Q: What is the target?

A: It is the NapD protein from Caldithrix abyssi, or possibly one domain of it. The binder is a 77-residue minibinder. All structures and outcomes here are model predictions, not assay measurements.

Q: Here are the starting sequences.

Target: MAIAGVAILTKKEEVQKVYQRLEQLPEITTYGIHEGHYIVAVIETTPQTNLKAYLEEVQNNDPAILGIYPAYVNFEDEVSEIEIDQKDA

Binder: SNEGKIDLEDFLELSEIILEYLMEVLDKRGASKRFKKKFKKRARKFLDKLKDKYVEKGDDADDSIDIAFDLMEEIKQ

In silico complex, binder last:
Amino acid sequence: MAIAGVAILTKKEEVQKVYQRLEQLPEITTYGIHEGHYIVAVIETTPQTNLKAYLEEVQNNDPAILGIYPAYVNFEDEVSEIEIDQKDA
Amino acid sequence: SNEGKIDLEDFLELSEIILEYLMEVLDKRGASKRFKKKFKKRARKFLDKLKDKYVEKGDDADDSIDIAFDLMEEIKQ
């Protein structure tokens, strides 16, 4: 599992639409809008997915995203080290 | 305030929020307390170095992803 915590900078007038689009992506969990134009999000990908390329694709596919600022990026080649429970949500 | 440019003070405040949500995601994934503690310690070291990289390179938005991933590869060594 690879994981990134990011701040996503948008134009203020676009932030709600960007938020909704990001919520459609299974790899992304959004945690609200901050200061009217930052979206806090966590991205979780399988080891098969190149996280860097994924983030670049997200940024490049959405012209309302002005920038993605990772605060932390971790490639855990050992996905099993994160003790993932099978949870019914 | 500037297009594609995050303010350093804002970034540092957001990064603390991001770290707490990272801990919640790890909890939801069933990560042990020991793993979460080590992750948090490594995350704070990463962030401390990352902010210096953003300042050193005079960044625009397109470079921020590269900087973060380059730093992560450096730290894994």
């Amino acid at each position: 599992m690879a994981i990134a915590g990011v701040a996503i900078l948008t134009k203020k007038e676009e932030v709600q639409k960007v938020y909704q689009r990001l919520e459609q992506l299974p790899e992304i969990t959004t945690y609200g809008i901050h200061e009217g134009h930052y979206i806090v999000a966590v991205i979780e990908t399988t080891p098969q997915t190149n996280l860097k390329a994924y983030l670049e694709e997200v940024q490049n596919n959405d012209p309302a995203i002005l920038g993605i600022y990772p605060a932390y990026v971790n490639f855990e080649d050992e996905v099993s080290e994160i003790e993932i429970d099978q949870k019914d949500a | 305030s500037n297009e594609g440019k995050i303010d350093l003070e804002d970034f540092l405040e957001l990064s603390e929020i991001i770290l707490e949500y990272l801990m919640e995601v790890l909890d939801k994934r069933g990560a042990s307390k020991r793993f979460k503690k080590k992750f948090k310690k490594r995350a704070r070291k990463f962030l401390d170095k990352l902010k210096d990289k953003y300042v050193e390179k005079g960044d625009d938005a397109d470079d921020s992803i590269d900087i973060a991933f380059d730093l992560m590869e450096e730290i894994k060594q």

Where is the site?

A: The binder's three helices cover target strands bearing Y38, V40 and Y69 through V73, plus neighboring helices bearing L55 and I82.

Q: What happens with binder substitutions F35L and F46Y?

A: F35 rests against target I82, and F46 against target A71 and Y72. The pair is predicted to be harmless. Both replacements keep those partners, suggesting some latitude in side chain. The parent sequence, the best so far, stays unchanged.

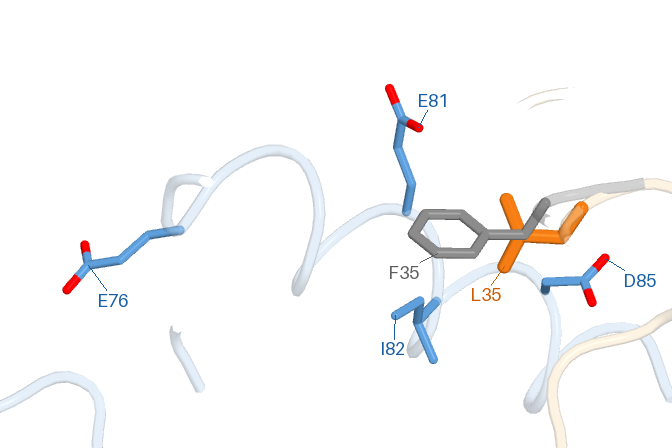
F35L near target E76, E81, I82 and D85, with the old side chain gray, the new orange and target residues blue. Throughout, dashed lines are the polar contacts of just the one model drawn; the text goes by what most predictions agree on, which may be fewer bonds.

Q: And A61P?

A: This loop alanine grazes target Q59, L66, G67 and Y69. The mutant comes out ahead in the prediction and becomes the parent sequence. Proline only brushes Y69, while contacts elsewhere come and go. It may help by stiffening the loop before helix 3.

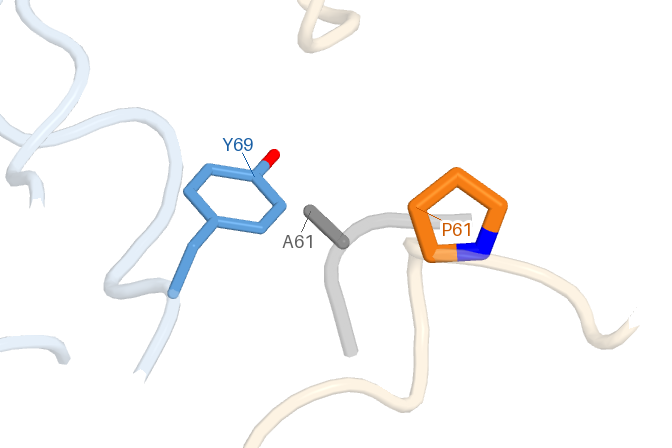
A61P near target Y69, with the old binder overlaid on the new pose.

Q: What about R42K with V55I?

A: R42 forms a salt bridge with target E76; V55 has no lasting target contact. The mutant is predicted to bind more weakly and is dropped. Lysine only skims target Y72, and I55 stays uninvolved. Losing the salt bridge is a plausible cause.

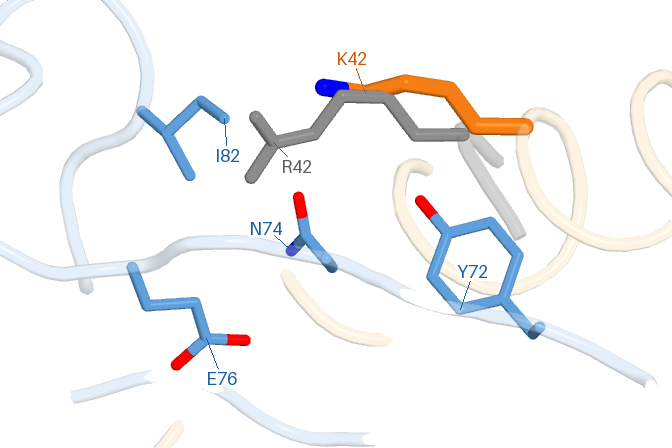
R42K near target Y72, N74, E76 and I82.

Q: How do L22E and F69Q fare?

A: L22 nestles among target I3, G5, V42 and Y72, and F69 among target L51, K52, L55, V73 and F75. Together the substitutions are predicted to be harmful. Glutamate keeps only G5, hydrogen-bonding to its backbone, and glutamine keeps only K52. Polar groups probably suit these greasy patches poorly, though neither is tested alone.

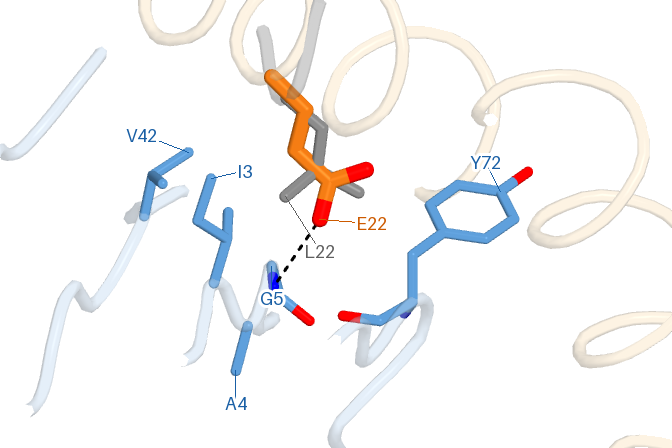
L22E near target I3, G5, V42 and Y72.

Q: And K5P with M72E?

A: K5 grazes target L9, while M72 lies against target Y72, V73 and F75. This mutant is less likely to bind, by the model. Proline brushes target Y69. Glutamate keeps V73 and hydrogen-bonds to target N74 but loses both aromatic partners, likely a poor exchange.

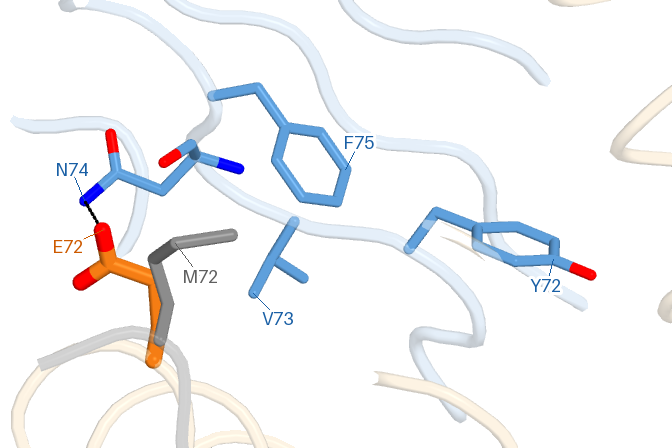
M72E near target Y72, V73, N74 and F75.

Q: What do Y21I and K76R do?

A: Y21 touches target Y31 and V40, and K76 touches target F75. The mutant comes out level in the prediction and is not kept. Isoleucine retains only Y31; arginine keeps F75 and adds a salt bridge to target D77. Gain and loss may cancel, or both may be minor.

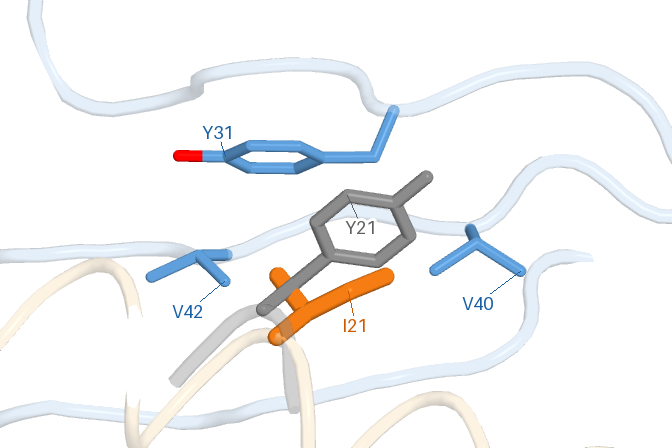
Y21I near target Y31, V40 and V42.

Q: What about R34M and F46W?

A: R34 makes no consistent target contact, and F46 covers target A71, Y72 and V73. The mutant falls behind in the prediction. M34 remains uninvolved. Tryptophan keeps those partners and hydrogen-bonds to the A71 backbone, but binder L47 loses A71 and binder L22 loses target I3. Since tyrosine is tolerated here, the larger ring may crowd its neighbors.

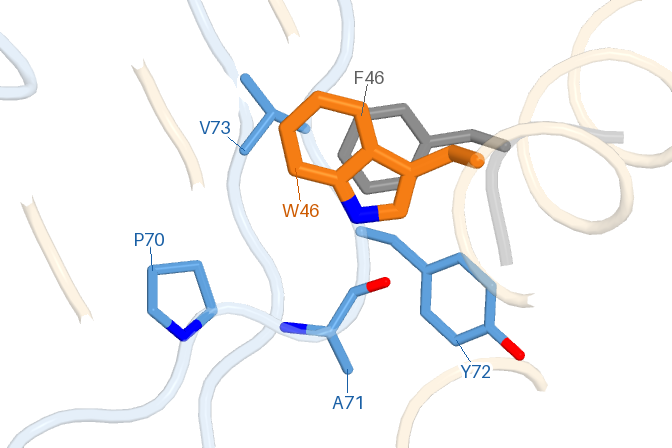
F46W near target P70, A71, Y72 and V73.

Q: And E24K with R34H?

A: E24 only skims target Y31, and R34 has no regular partner. Predicted binding is about unchanged, so the parent sequence stands. Neither replacement engages the target, which probably explains the indifference.

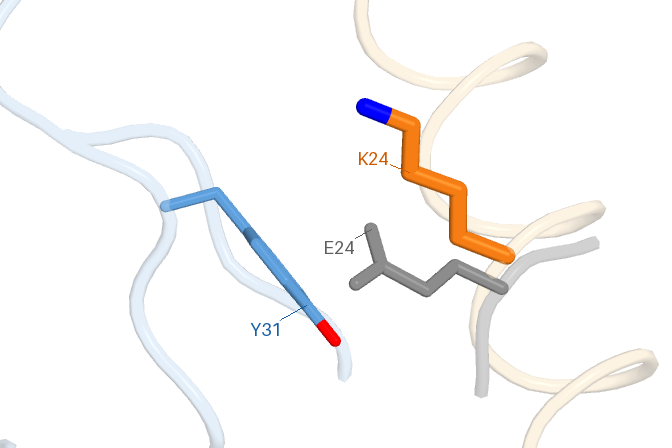
E24K near target Y31.

Q: How about G4N and D59F?

A: G4 brushes target L9 and L66, while D59 has no persistent target contact. The mutant is predicted to bind more tightly, and both substitutions carry forward. Asparagine brushes the same residues. F59 lies against target Y69 and makes a backbone hydrogen bond to it. That aromatic contact is a likely contributor, although its effect is not isolated.

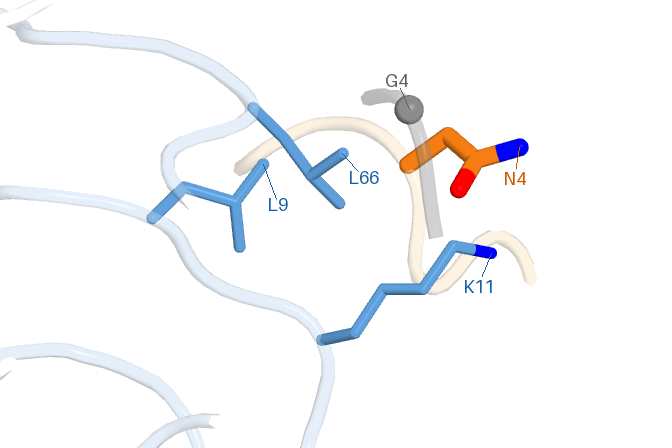
G4N near target L9, K11 and L66.

Q: What follows from K5W and S15N?

A: K5 now grazes target L9 and Y69, and S15 grazes target A71. The pair is predicted to be harmful. Both replacements still touch only lightly, tryptophan also reaching target Y38. Binder F11 loses target Y69 and binder L14 loses target A7, so the added bulk may unsettle helix 1.

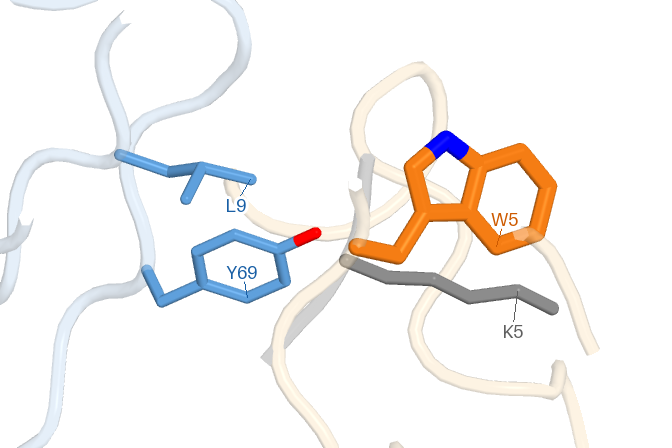
K5W near target L9 and Y69.

Q: And S32L with K76R?

A: S32 skims target D85, and K76 rests on target F75. The mutant is about as likely to bind, by the model, and is set aside. Leucine finds no partner, while arginine trades F75 for a salt bridge with target D77. Again that bridge brings no evident gain, perhaps because water competes for exposed charges.

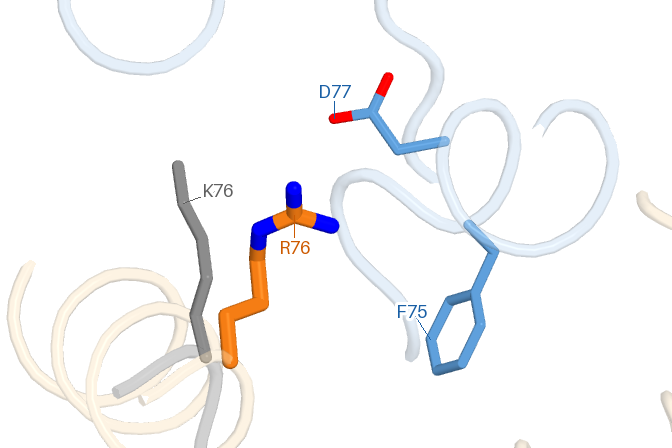
K76R near target F75 and D77.

Q: What about D7E and L19F?

A: D7 brushes target Y38, and L19 has no stable target contact. These are predicted to be harmless but are not adopted. Glutamate still brushes Y38 and phenylalanine gains no partner, so the extra size apparently offers the target nothing.

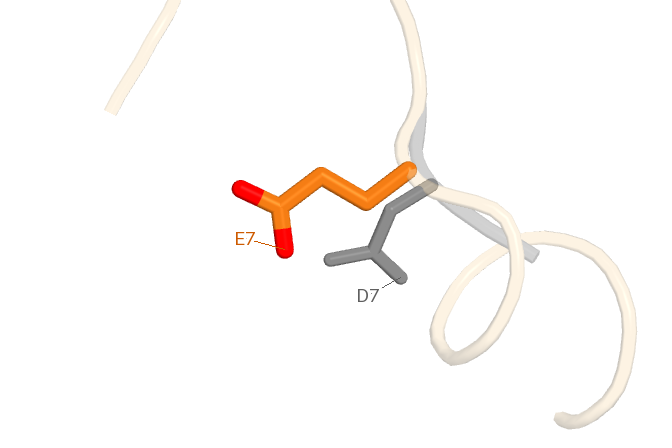
D7E, with no target residue near enough to draw.

Q: How do I6A and E24D fare?

A: I6 sits against target Y38 and Y69, while E24 grazes target Y31. The mutant comes out behind in the prediction. Neither replacement holds a target contact, and binder D10 loses its hydrogen bond to Y38. Since position 24 tolerates lysine, the likelier cause is alanine being too short to reach the tyrosines.

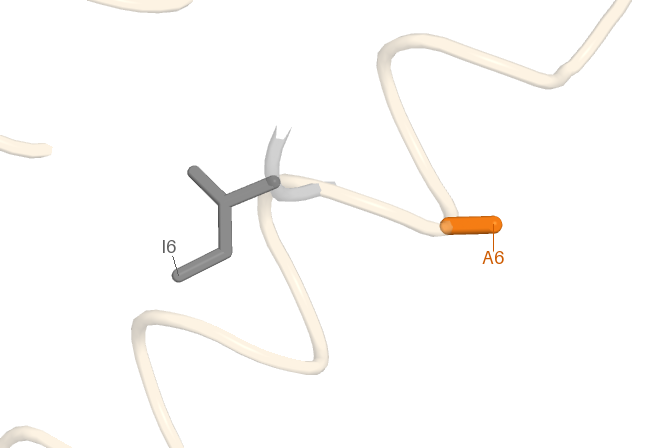
I6A, with the old binder overlaid on the new pose and no target residue near enough to draw.

Q: And F11Y with G30A?

A: F11 contacts target Y69 and A71; G30 skims target Q86. The prediction is essentially a tie, leaving the parent sequence in place. Tyrosine keeps Y69 and exchanges A71 for a hydrogen bond to the target P70 backbone, perhaps an even trade. A30 has no partner.

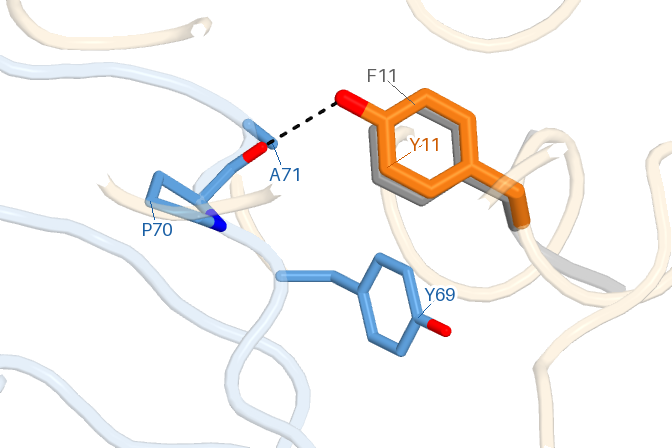
F11Y near target Y69, P70 and A71.

Q: What do F39L and E73Q do?

A: F39 touches target N74, and E73 touches target F75. Predicted binding hardly changes, and neither is kept. Leucine settles against target Y72 instead, and glutamine loses F75, suggesting that neither original contact is essential.

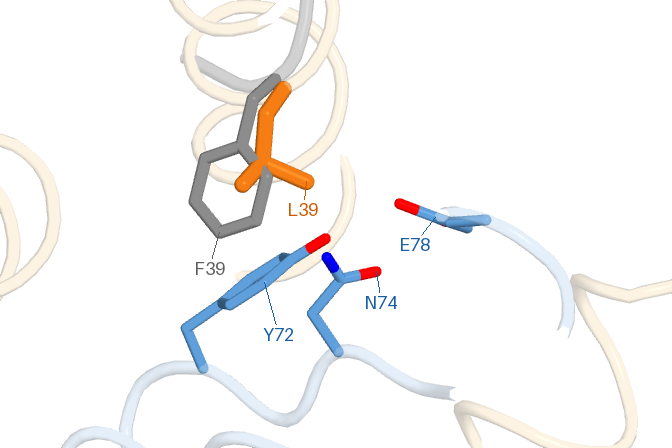
F39L near target Y72, N74 and E78.

Q: What about I6M and L26Y?

A: I6 lies against target Y38 and Y69, and L26 just reaches target I82. This mutant is more likely to bind, by the model, and becomes the parent sequence. Methionine keeps both tyrosines, and Y26 rests firmly against I82. Binder E3 also gains a backbone hydrogen bond to target H37, and binder N4 settles against target L66. Either substitution could be helping through a closer fit.

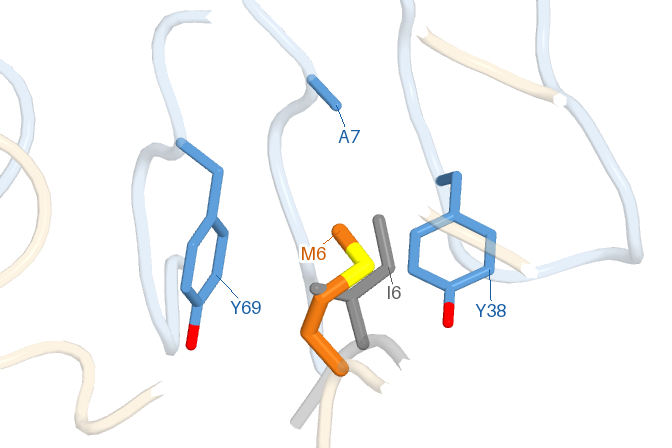
I6M near target A7, Y38 and Y69.

Q: And R29S with I75L?

A: R29 touches target M1 and makes a backbone hydrogen bond with target Q86; I75 contacts target F75. The pair is predicted to be harmless and is not retained. Serine only grazes target I82 and Q86, while leucine keeps F75. Binder S32 moves against target D85, possibly compensating.

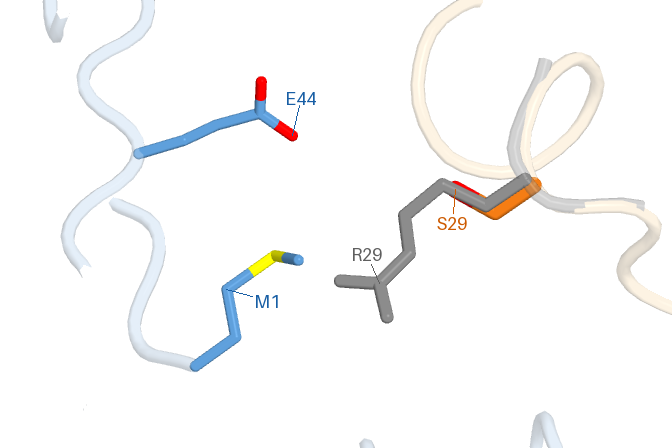
R29S near target M1 and E44.

Q: Which design is best overall?

A: The one carrying G4N, I6M, L26Y, D59F and A61P. It comes out far ahead of the start in the prediction, with a confidently modelled interface.

Final binder: SNENKMDLEDFLELSEIILEYLMEVYDKRGASKRFKKKFKKRARKFLDKLKDKYVEKGFDPDDSIDIAFDLMEEIKQ

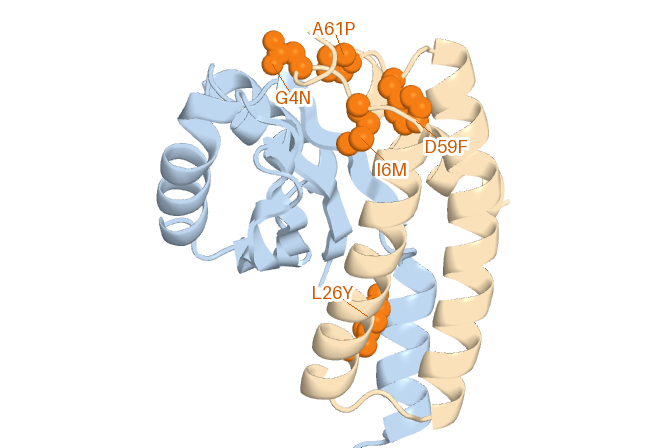
The final complex, with the target pale blue, the binder pale orange and side chains differing from the start as orange spheres.

Q: What does this target want from a binder?

A: The predictions favor broad hydrophobic coverage. Binder L14, I18 and L22 cover the target's strands, F46 meets target A71 and Y72, and I65, F69 and M72 span target L55 through to V73 and F75. They also favor a sizable nonpolar side chain at binder position 6 and aromatics at 11 and 59, all around target Y69, along with tyrosine at 26 against target I82, proline at 61 and arginine at 42 near target glutamates.

With the caveat that most substitutions come in pairs, the predictions argue against polar replacements at binder positions 22, 69 and 72, alanine at 6, tryptophan at 46, and proline or tryptophan at 5. A new hydrogen bond does not appear to repay lost hydrophobic contact.